Side-chain substitutions in a nanobody against a PepSY-like protein

The target is a PepSY-like beta-lactamase-inhibitor protein from Flavobacteriaceae, possibly a single domain of it.

Target sequence: MRNIILILFFTTIIYGQNSKYNSDAELCGQIDSAVNYLKNDKDLGVKNFRFDSTIENGSLYEFYFSTEYVAYELGIEKEKLFEYDKTKTYPIYKKLAEIEYQISELRLDCLKKRRKPNAKLSKLDKDSLVINITTNRVGKEGSSGIAFIFFFENGKITKVYRKGWIS

Starting nanobody (VHH) sequence: QVQLVESGGALVQPGGSLRLSCAASGFTFPTLYDSWYRQAPGKEREWVAAIDAGDGSTSYEDSVKGRFTISRDDARNTVYLQMNSLKPEDTAVYYCARWVFEGGDPEEYWGQGTQVTVSS

A model of the two together, with the target as the first chain:
């Protein structure tokens, strides 16, 4: 009797908190879908993706893809965003700035720790995934790459944006 | 502290050109976008153009597409609006605005404006 109550209590708490976050299976599914998409990108030039096992909350993504995120949430084209009603866009920007997708150290069968990772994962929310791929390293201080944001609905990619970067 | 200062507004004949500048100073937070707005007498302020600070992509209001060009010079921390083929309906005070994340909040900063008058 006590063990049954504790099991239900843990299940309720876990599901309540985990409603914001992907399960490992969902995250691995999103990664698999994204990797398959990237292998078919003829302009990328990278076929072997070595992921860091750490997923980061928001650092590259608050600034880099914030406009794409807001446009997607509103169901509009990115190019139309700035003529759009600010009373509708501003709250989404503010929510995005407050989003903290809690990502602990992951032990996923789909993410093996690699000696020299060339791809980093990041999350803004449950239904989006960012992959940042380093495509060229120039000495100690320079590199370049391409970042992608993937949006998902029911486990399927619904939109992808890409931006090149140089650091 | 933080400041945006527009310059380059002038009186110009229809068909003429102007380049507006917006010098930014005192900003310590990452920039999201730089943009230009305008306000004609008796009208509400309207968006004109924006440039993404991260990838340099640009967006324009329909009536200025093909005539106006927004750009950034990161070394001078300055935003430009090149205005060509000016029309009397472009007469307005032009404002630059900068969107930043300040402590995790999106904040919008404005300059004082510069007057553009298109008249023969």
């Amino acid at each position: 009797m006590r063990n049954i109550i504790l099991i239900l209590f843990f299940t309720t708490i876990i599901y309540g908190q985990n409603s914001k976050y992907n399960s490992d299976a969902e995250l691995c599914g999103q990664i698999d879908s994204a990797v398959n998409y990237l292998k078919n990108d003829k302009d990328l030039g990278v076929k072997n993706f070595r992921f860091d096992s750490t997923i980061e909350n928001g650092s590259l993504y608050e600034f880099y893809f914030s406009t794409e995120y807001v446009a997607y949430e509103l169901g509009i084209e990115k190019e139309k965003l700035f003529e759009y009603d600010k009373t509708k866009t501003y709250p989404i920007y503010k929510k995005l700035a407050e989003i903290e997708y809690q990502i602990s150290e992951l032990r996923l069968d789909c993410l093996k720790k690699r000696r020299k990772p060339n791809a980093k994962l990041s999350k803004l929310d449950k239904d989006s995934l960012v992959i940042n791929i380093t495509t060229n390293r120039v000495g100690k201080e320079g590199s370049s790459g391409i970042a992608f944001i993937f949006f998902f609905e029911n486990g399927k990619i619904t939109k992808v944006y890409r931006k090149g970067w140089i650091s | 502290q933080v400041q945006l200062v527009e310059s380059g507004g002038a009186l110009v004949q229809p068909g003429g050109s102007l380049r507006l500048s917006c010098a930014a100073s005192g900003f310590t937070f990452p920039t999201l976008y730089d943009s230009w707005y305008r306000q004609a007498p008796g009208k509400e302020r309207e968006w004109v153009a924006a440039i993404d600070a991260g990838d340099g992509s640009t967006s324009y209001e329909d009536s200025v597409k093909g005539r106006f060009t927004i750009s950034r010079d990161d070394a001078r921390n300055t935003v430009y609006l090149q205005m060509n083929s000016l029309k009397p309906e472009d007469t307005a005070v032009y404002y630059c605005a900068r969107w930043v994340f300040e402590g995790g909040d999106p904040e919008e900063y404005w300059g004082q404006g510069t007057q553009v008058t298109v008249s023969s």

The target's site is largely helical. It mixes aromatic residues (Phe82, Tyr90 and Tyr93, with Phe63 and Tyr64 on a loop) with charged ones, including Glu68, Lys78, Lys86, Lys94 and, on a strand, Lys163. Numbering runs sequentially along each chain and follows no antibody scheme.

Each variant carries a substitution in the nanobody and is compared with the parent, the best design so far. All structures and outcomes are computed, and none has been confirmed by experiment.

With A50V, in CDR2, predicted affinity falls below the parent's. Ala50 rests against target Phe82, whereas the valine variant cannot be placed reliably on the target. A branched side chain may need more room than this ring allows.

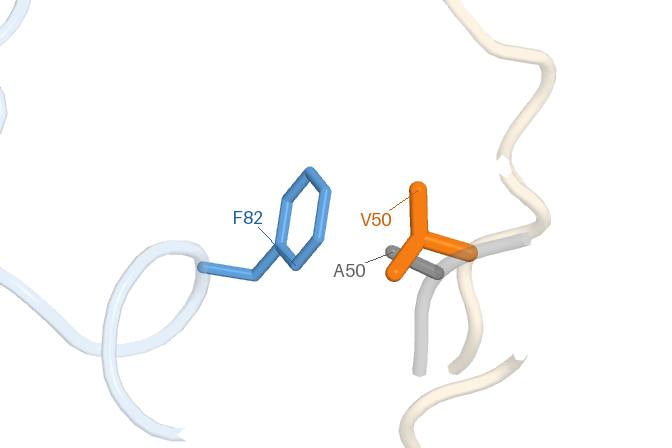
A50V beside target Phe82, with the old side chain in gray, the new one in orange and the target in blue. Here and below, any dashes link polar atoms that lie close in one sampled model; the text goes by what most predictions agree on, which may be fewer bonds.

Variant F101W, in CDR3, has lower predicted affinity than the parent. Phe101 lies against target Phe63 and Ala97, and with tryptophan no dependable binding arrangement emerges. The larger double ring probably fits this surface poorly.

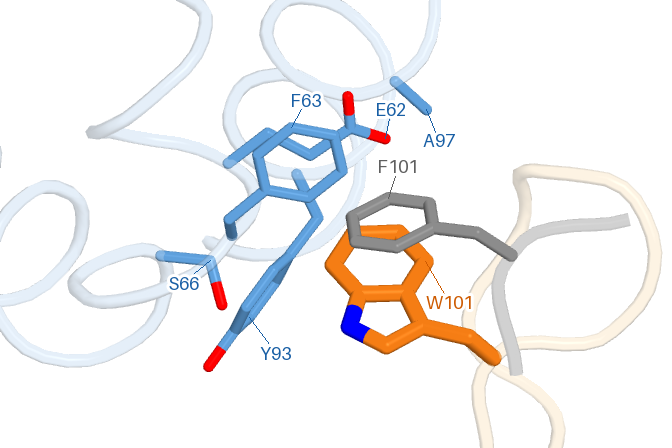
F101W with target Glu62, Phe63, Ser66, Tyr93 and Ala97.

The P106D substitution in CDR3 is predicted to hurt binding. Pro106 sits against target Tyr90 and Tyr93. The variant's placement is uncertain, but aspartate plausibly sacrifices both proline's nonpolar surface and its restraint on the loop.

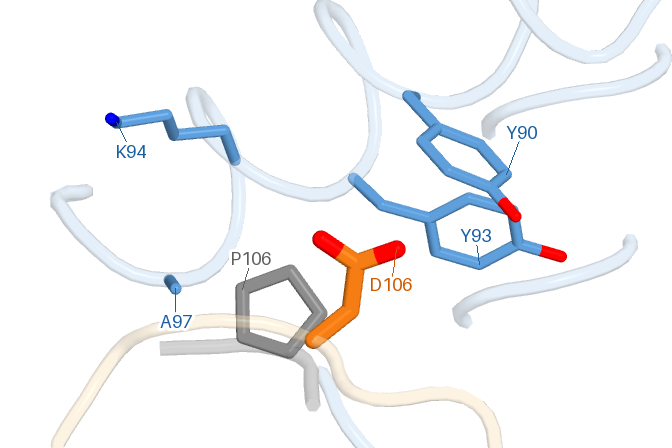
P106D with target Tyr90, Tyr93, Lys94 and Ala97.

With D105E, in CDR3, predicted affinity is retained. Asp105 forms a salt bridge with target Lys94 but also lies near the negatively charged target Glu98. Glutamate only grazes Lys94, so the loss of an attraction may be offset by relief from a repulsion. The parent keeps aspartate.

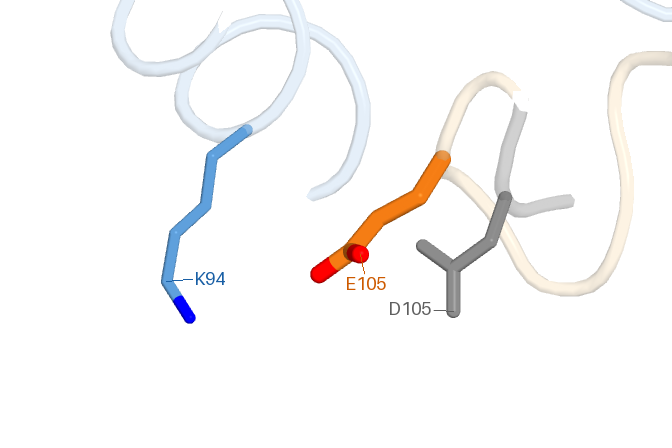
D105E near target Lys94, with the parent overlaid on the variant's pose.

Variant A50L has lower modelled affinity than the parent. Alanine's contact with target Phe82 again gives way to an ill-defined complex. Valine and leucine are both nonpolar, which suggests that size is the limit here.

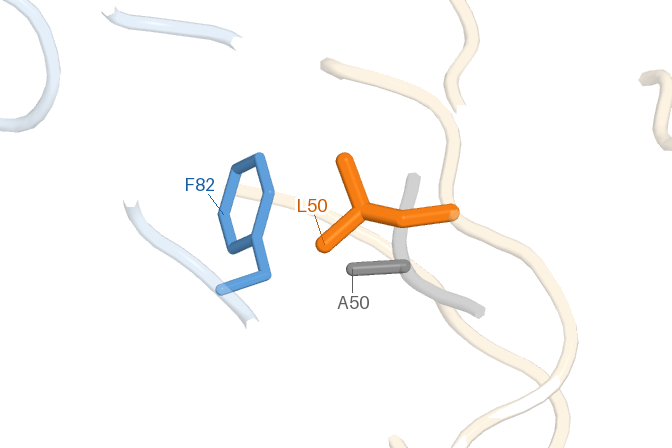
A50L beside target Phe82.

The Y33W substitution in CDR1 is expected to weaken binding. Tyr33 contacts target Thr67 and Phe82 and hydrogen-bonds to the threonine, while the variant finds no convincing position. Tryptophan is bulkier and lacks the hydroxyl, and either difference could matter.

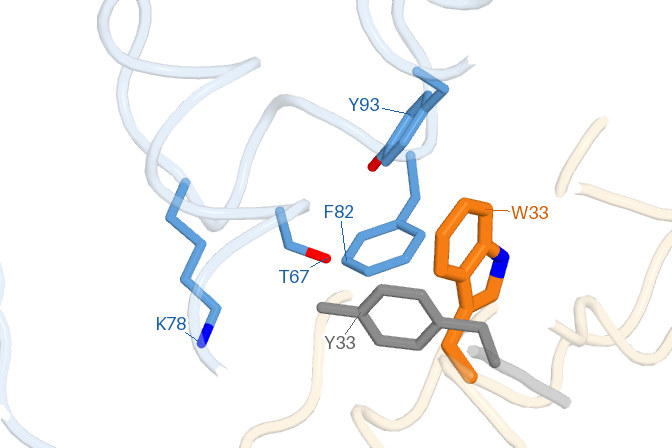
Y33W with target Thr67, Lys78, Phe82 and Tyr93.

With W99D, in CDR3, predicted affinity improves greatly. Trp99 lies against target Lys86, Tyr90 and Tyr93, whereas aspartate forms a salt bridge with Lys86 and a hydrogen bond with Tyr90. Nanobody Asp52, Ser59 and Glu108 also gain packing against target Lys78, Phe82 and Lys86, respectively. A small carboxylate apparently suits the lysine's charge and the tyrosine's polarity, and removing the bulky ring may let the whole interface settle closer. This variant becomes the parent.

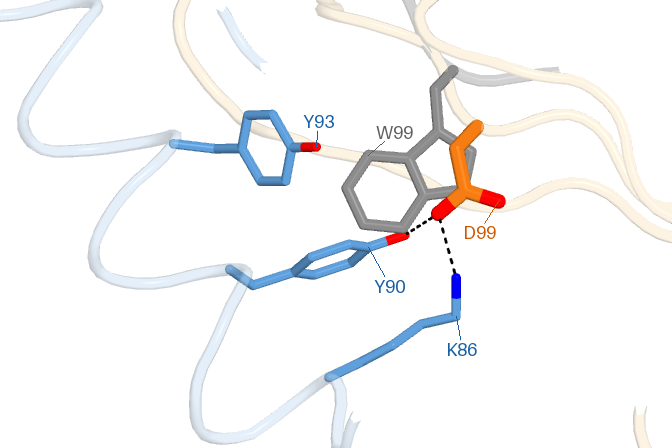
W99D with target Lys86, Tyr90 and Tyr93.

Variant E107V, in CDR3, has predicted affinity similar to the new parent's. Glutamate and valine both merely brush target Tyr90, and nanobody Ser59 loses its contact with target Phe82 at no evident cost. The substitution is not kept.

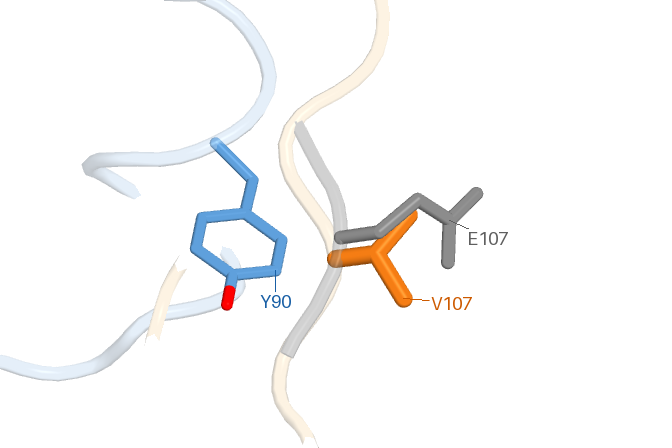
E107V near target Tyr90.

The G54A substitution in CDR2 is predicted to help binding. Gly54 scarcely reaches target Tyr64 and Lys163, but alanine packs against Tyr64. Its methyl group probably fills a small gap beside the ring. This variant, carrying W99D+G54A, becomes the parent.

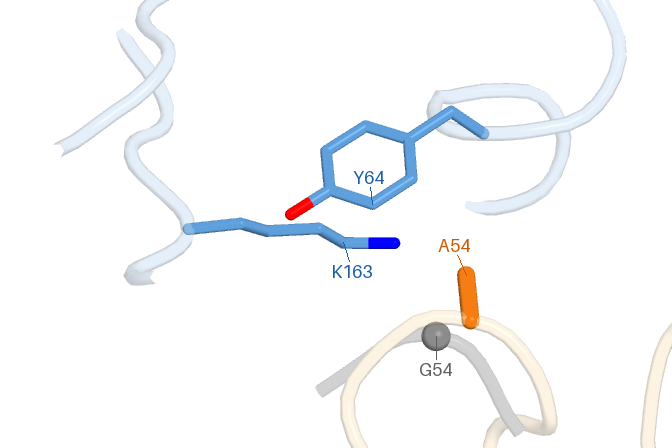
G54A with target Tyr64 and Lys163.

With E107R, modelled affinity stays about level, and the parent is unchanged. Arginine, like glutamate, makes only glancing contact with target Tyr90. Acidic, nonpolar and basic side chains thus fare alike, as expected of a position at the edge of an interface.

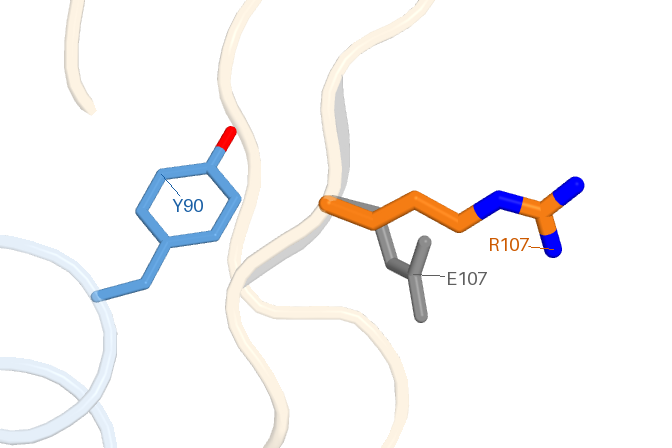
E107R near target Tyr90.

Variant P106N has far lower predicted affinity than the parent. Pro106 now touches target Lys94 as well as Tyr90 and Tyr93, and asparagine keeps only the tyrosines. Nanobody Ala54 also loses its packing against target Tyr64, although nanobody Tyr33 gains a hydrogen bond to target Lys86. Together with P106D, this suggests that proline's rigid ring helps seat the binder.

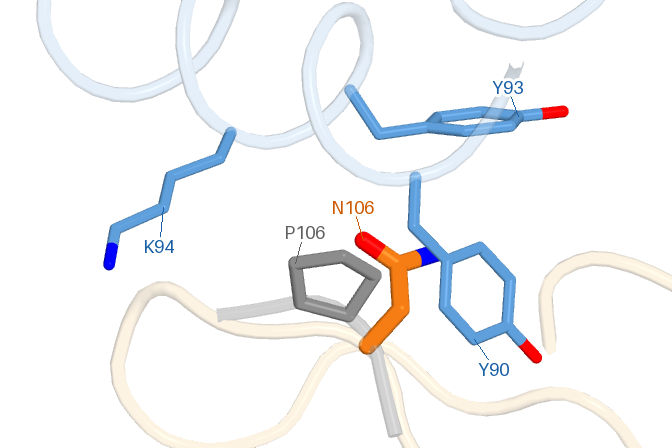
P106N with target Tyr90, Tyr93 and Lys94.

The Y33R substitution is predicted to hurt binding severely. In the current parent, Tyr33 leans on target Phe82, and the arginine variant yields no trustworthy complex. A flexible, positive side chain may be a poor replacement for a ring in this lysine-rich site. Since tryptophan also loses ground, tyrosine's particular size and shape seem to count.

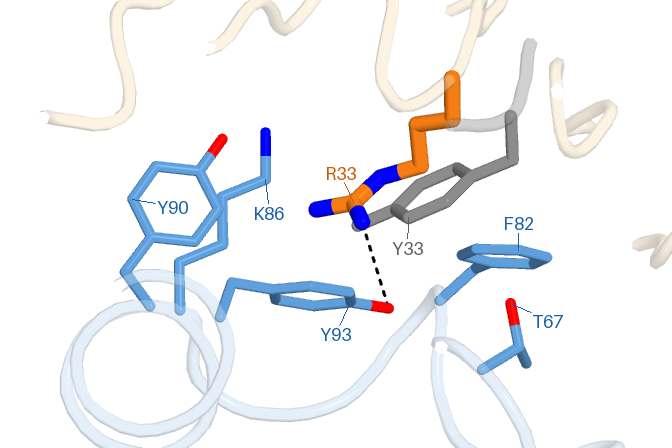
Y33R with target Thr67, Phe82, Lys86, Tyr90 and Tyr93.

With P30L, in CDR1, expected affinity is retained. Proline and leucine both lie against target Phe63, so either nonpolar side chain appears to serve. The parent keeps proline.

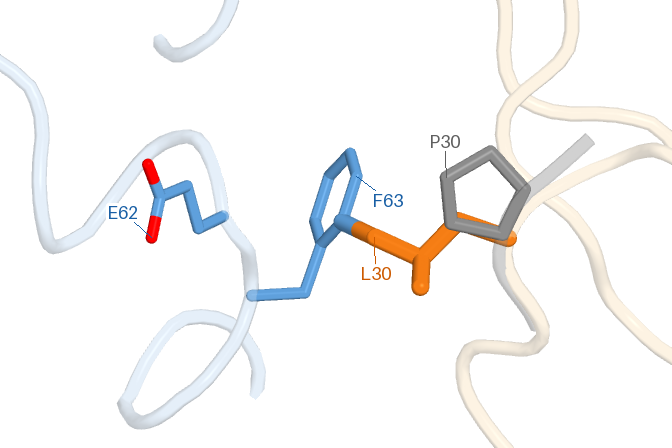
P30L with target Glu62 and Phe63.

Variant D55S, in CDR2, has much lower computed affinity than the parent. Asp55 forms a salt bridge with target Lys78 and touches Lys163, though it lies close to the like charge of target Glu68. Serine contacts target Tyr64 and Lys163 and hydrogen-bonds to the latter, but the salt bridge disappears, as does the packing of nanobody Ala54 against Tyr64. These losses seem to outweigh both the new contacts and any relief from repulsion.

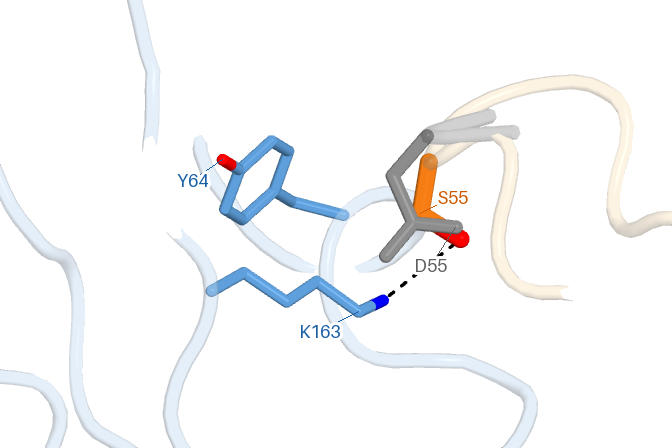
D55S with target Tyr64 and Lys163, with the parent overlaid on the variant's pose.

The L32D substitution in CDR1 is expected to weaken binding greatly. Leu32 packs against target Phe63 and Tyr93. With aspartate the nanobody shifts, and the new side chain forms salt bridges with target Lys116 and Arg137. Nanobody Trp47 parts from target Phe82, and nanobody Asp52 loses its hydrogen bond to target Thr67 and its salt bridge to Lys163. A charge probably suits the aromatic patch poorly, and new salt bridges need not repay the disruption of an existing interface.

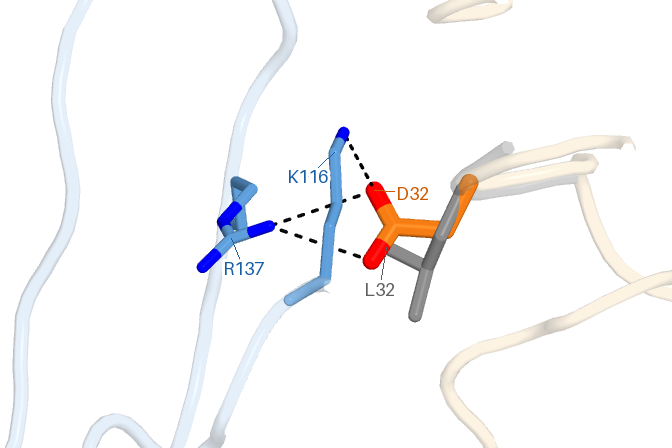
L32D with target Lys116 and Arg137, with the parent overlaid on the variant's pose.

With P30I, predicted affinity remains close to the parent's. Isoleucine preserves proline's contact with target Phe63, as leucine does. A new backbone hydrogen bond between nanobody Glu107 and target Tyr90 brings no clear benefit, and the substitution is not kept.

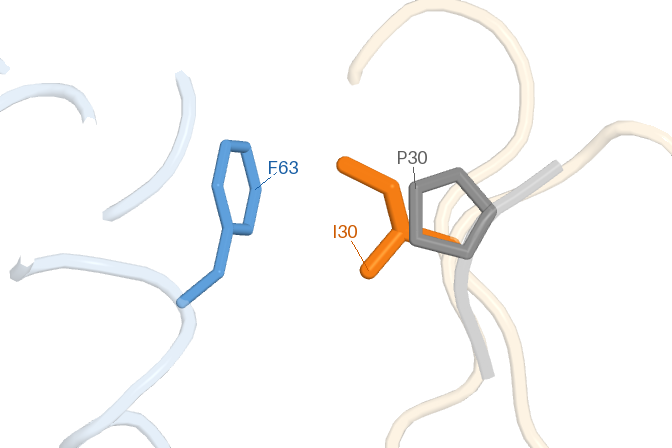
P30I beside target Phe63.

The best design overall is W99D+G54A. It is predicted to bind far better than the starting nanobody, and its interface is modelled with moderate confidence.

Final sequence: QVQLVESGGALVQPGGSLRLSCAASGFTFPTLYDSWYRQAPGKEREWVAAIDAADGSTSYEDSVKGRFTISRDDARNTVYLQMNSLKPEDTAVYYCARDVFEGGDPEEYWGQGTQVTVSS

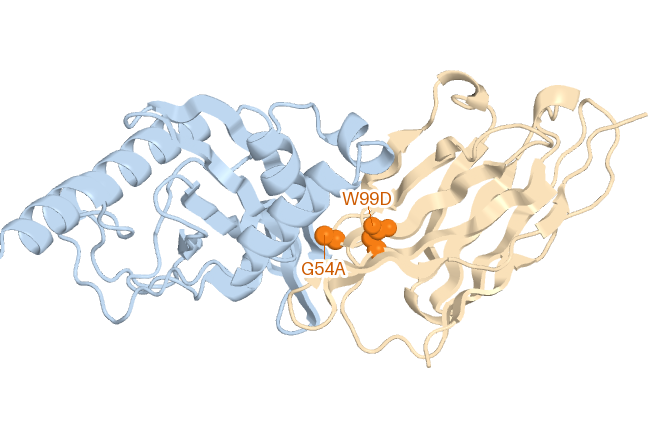
The whole final complex, with the target in pale blue, the nanobody in pale orange and the W99D+G54A side chains as orange spheres.

The predictions favor a binder that meets this target's lysines with acidic side chains. Nanobody Asp99 and Glu108 pair with target Lys86, while nanobody Asp52 and Asp55 pair with target Lys78, and Asp52 also reaches Lys163. The variants directly support aspartate at positions 55 and 99, whereas the salt bridge from position 105 appears dispensable.

Against the target's aromatic residues, the predictions favor closely sized, largely nonpolar partners. On the nanobody these are leucine at 32, tyrosine at 33, alanine at 50 and 54, phenylalanine at 101 and proline at 106, supported by framework Trp47, which is not varied here. Position 30 accepts several nonpolar side chains, and position 107 tolerates very different ones. The changes to avoid are added bulk at 33, 50 or 101, a large ring at 99, charged or polar replacements at 32, 33 or 106, and loss of the negative charge at 55.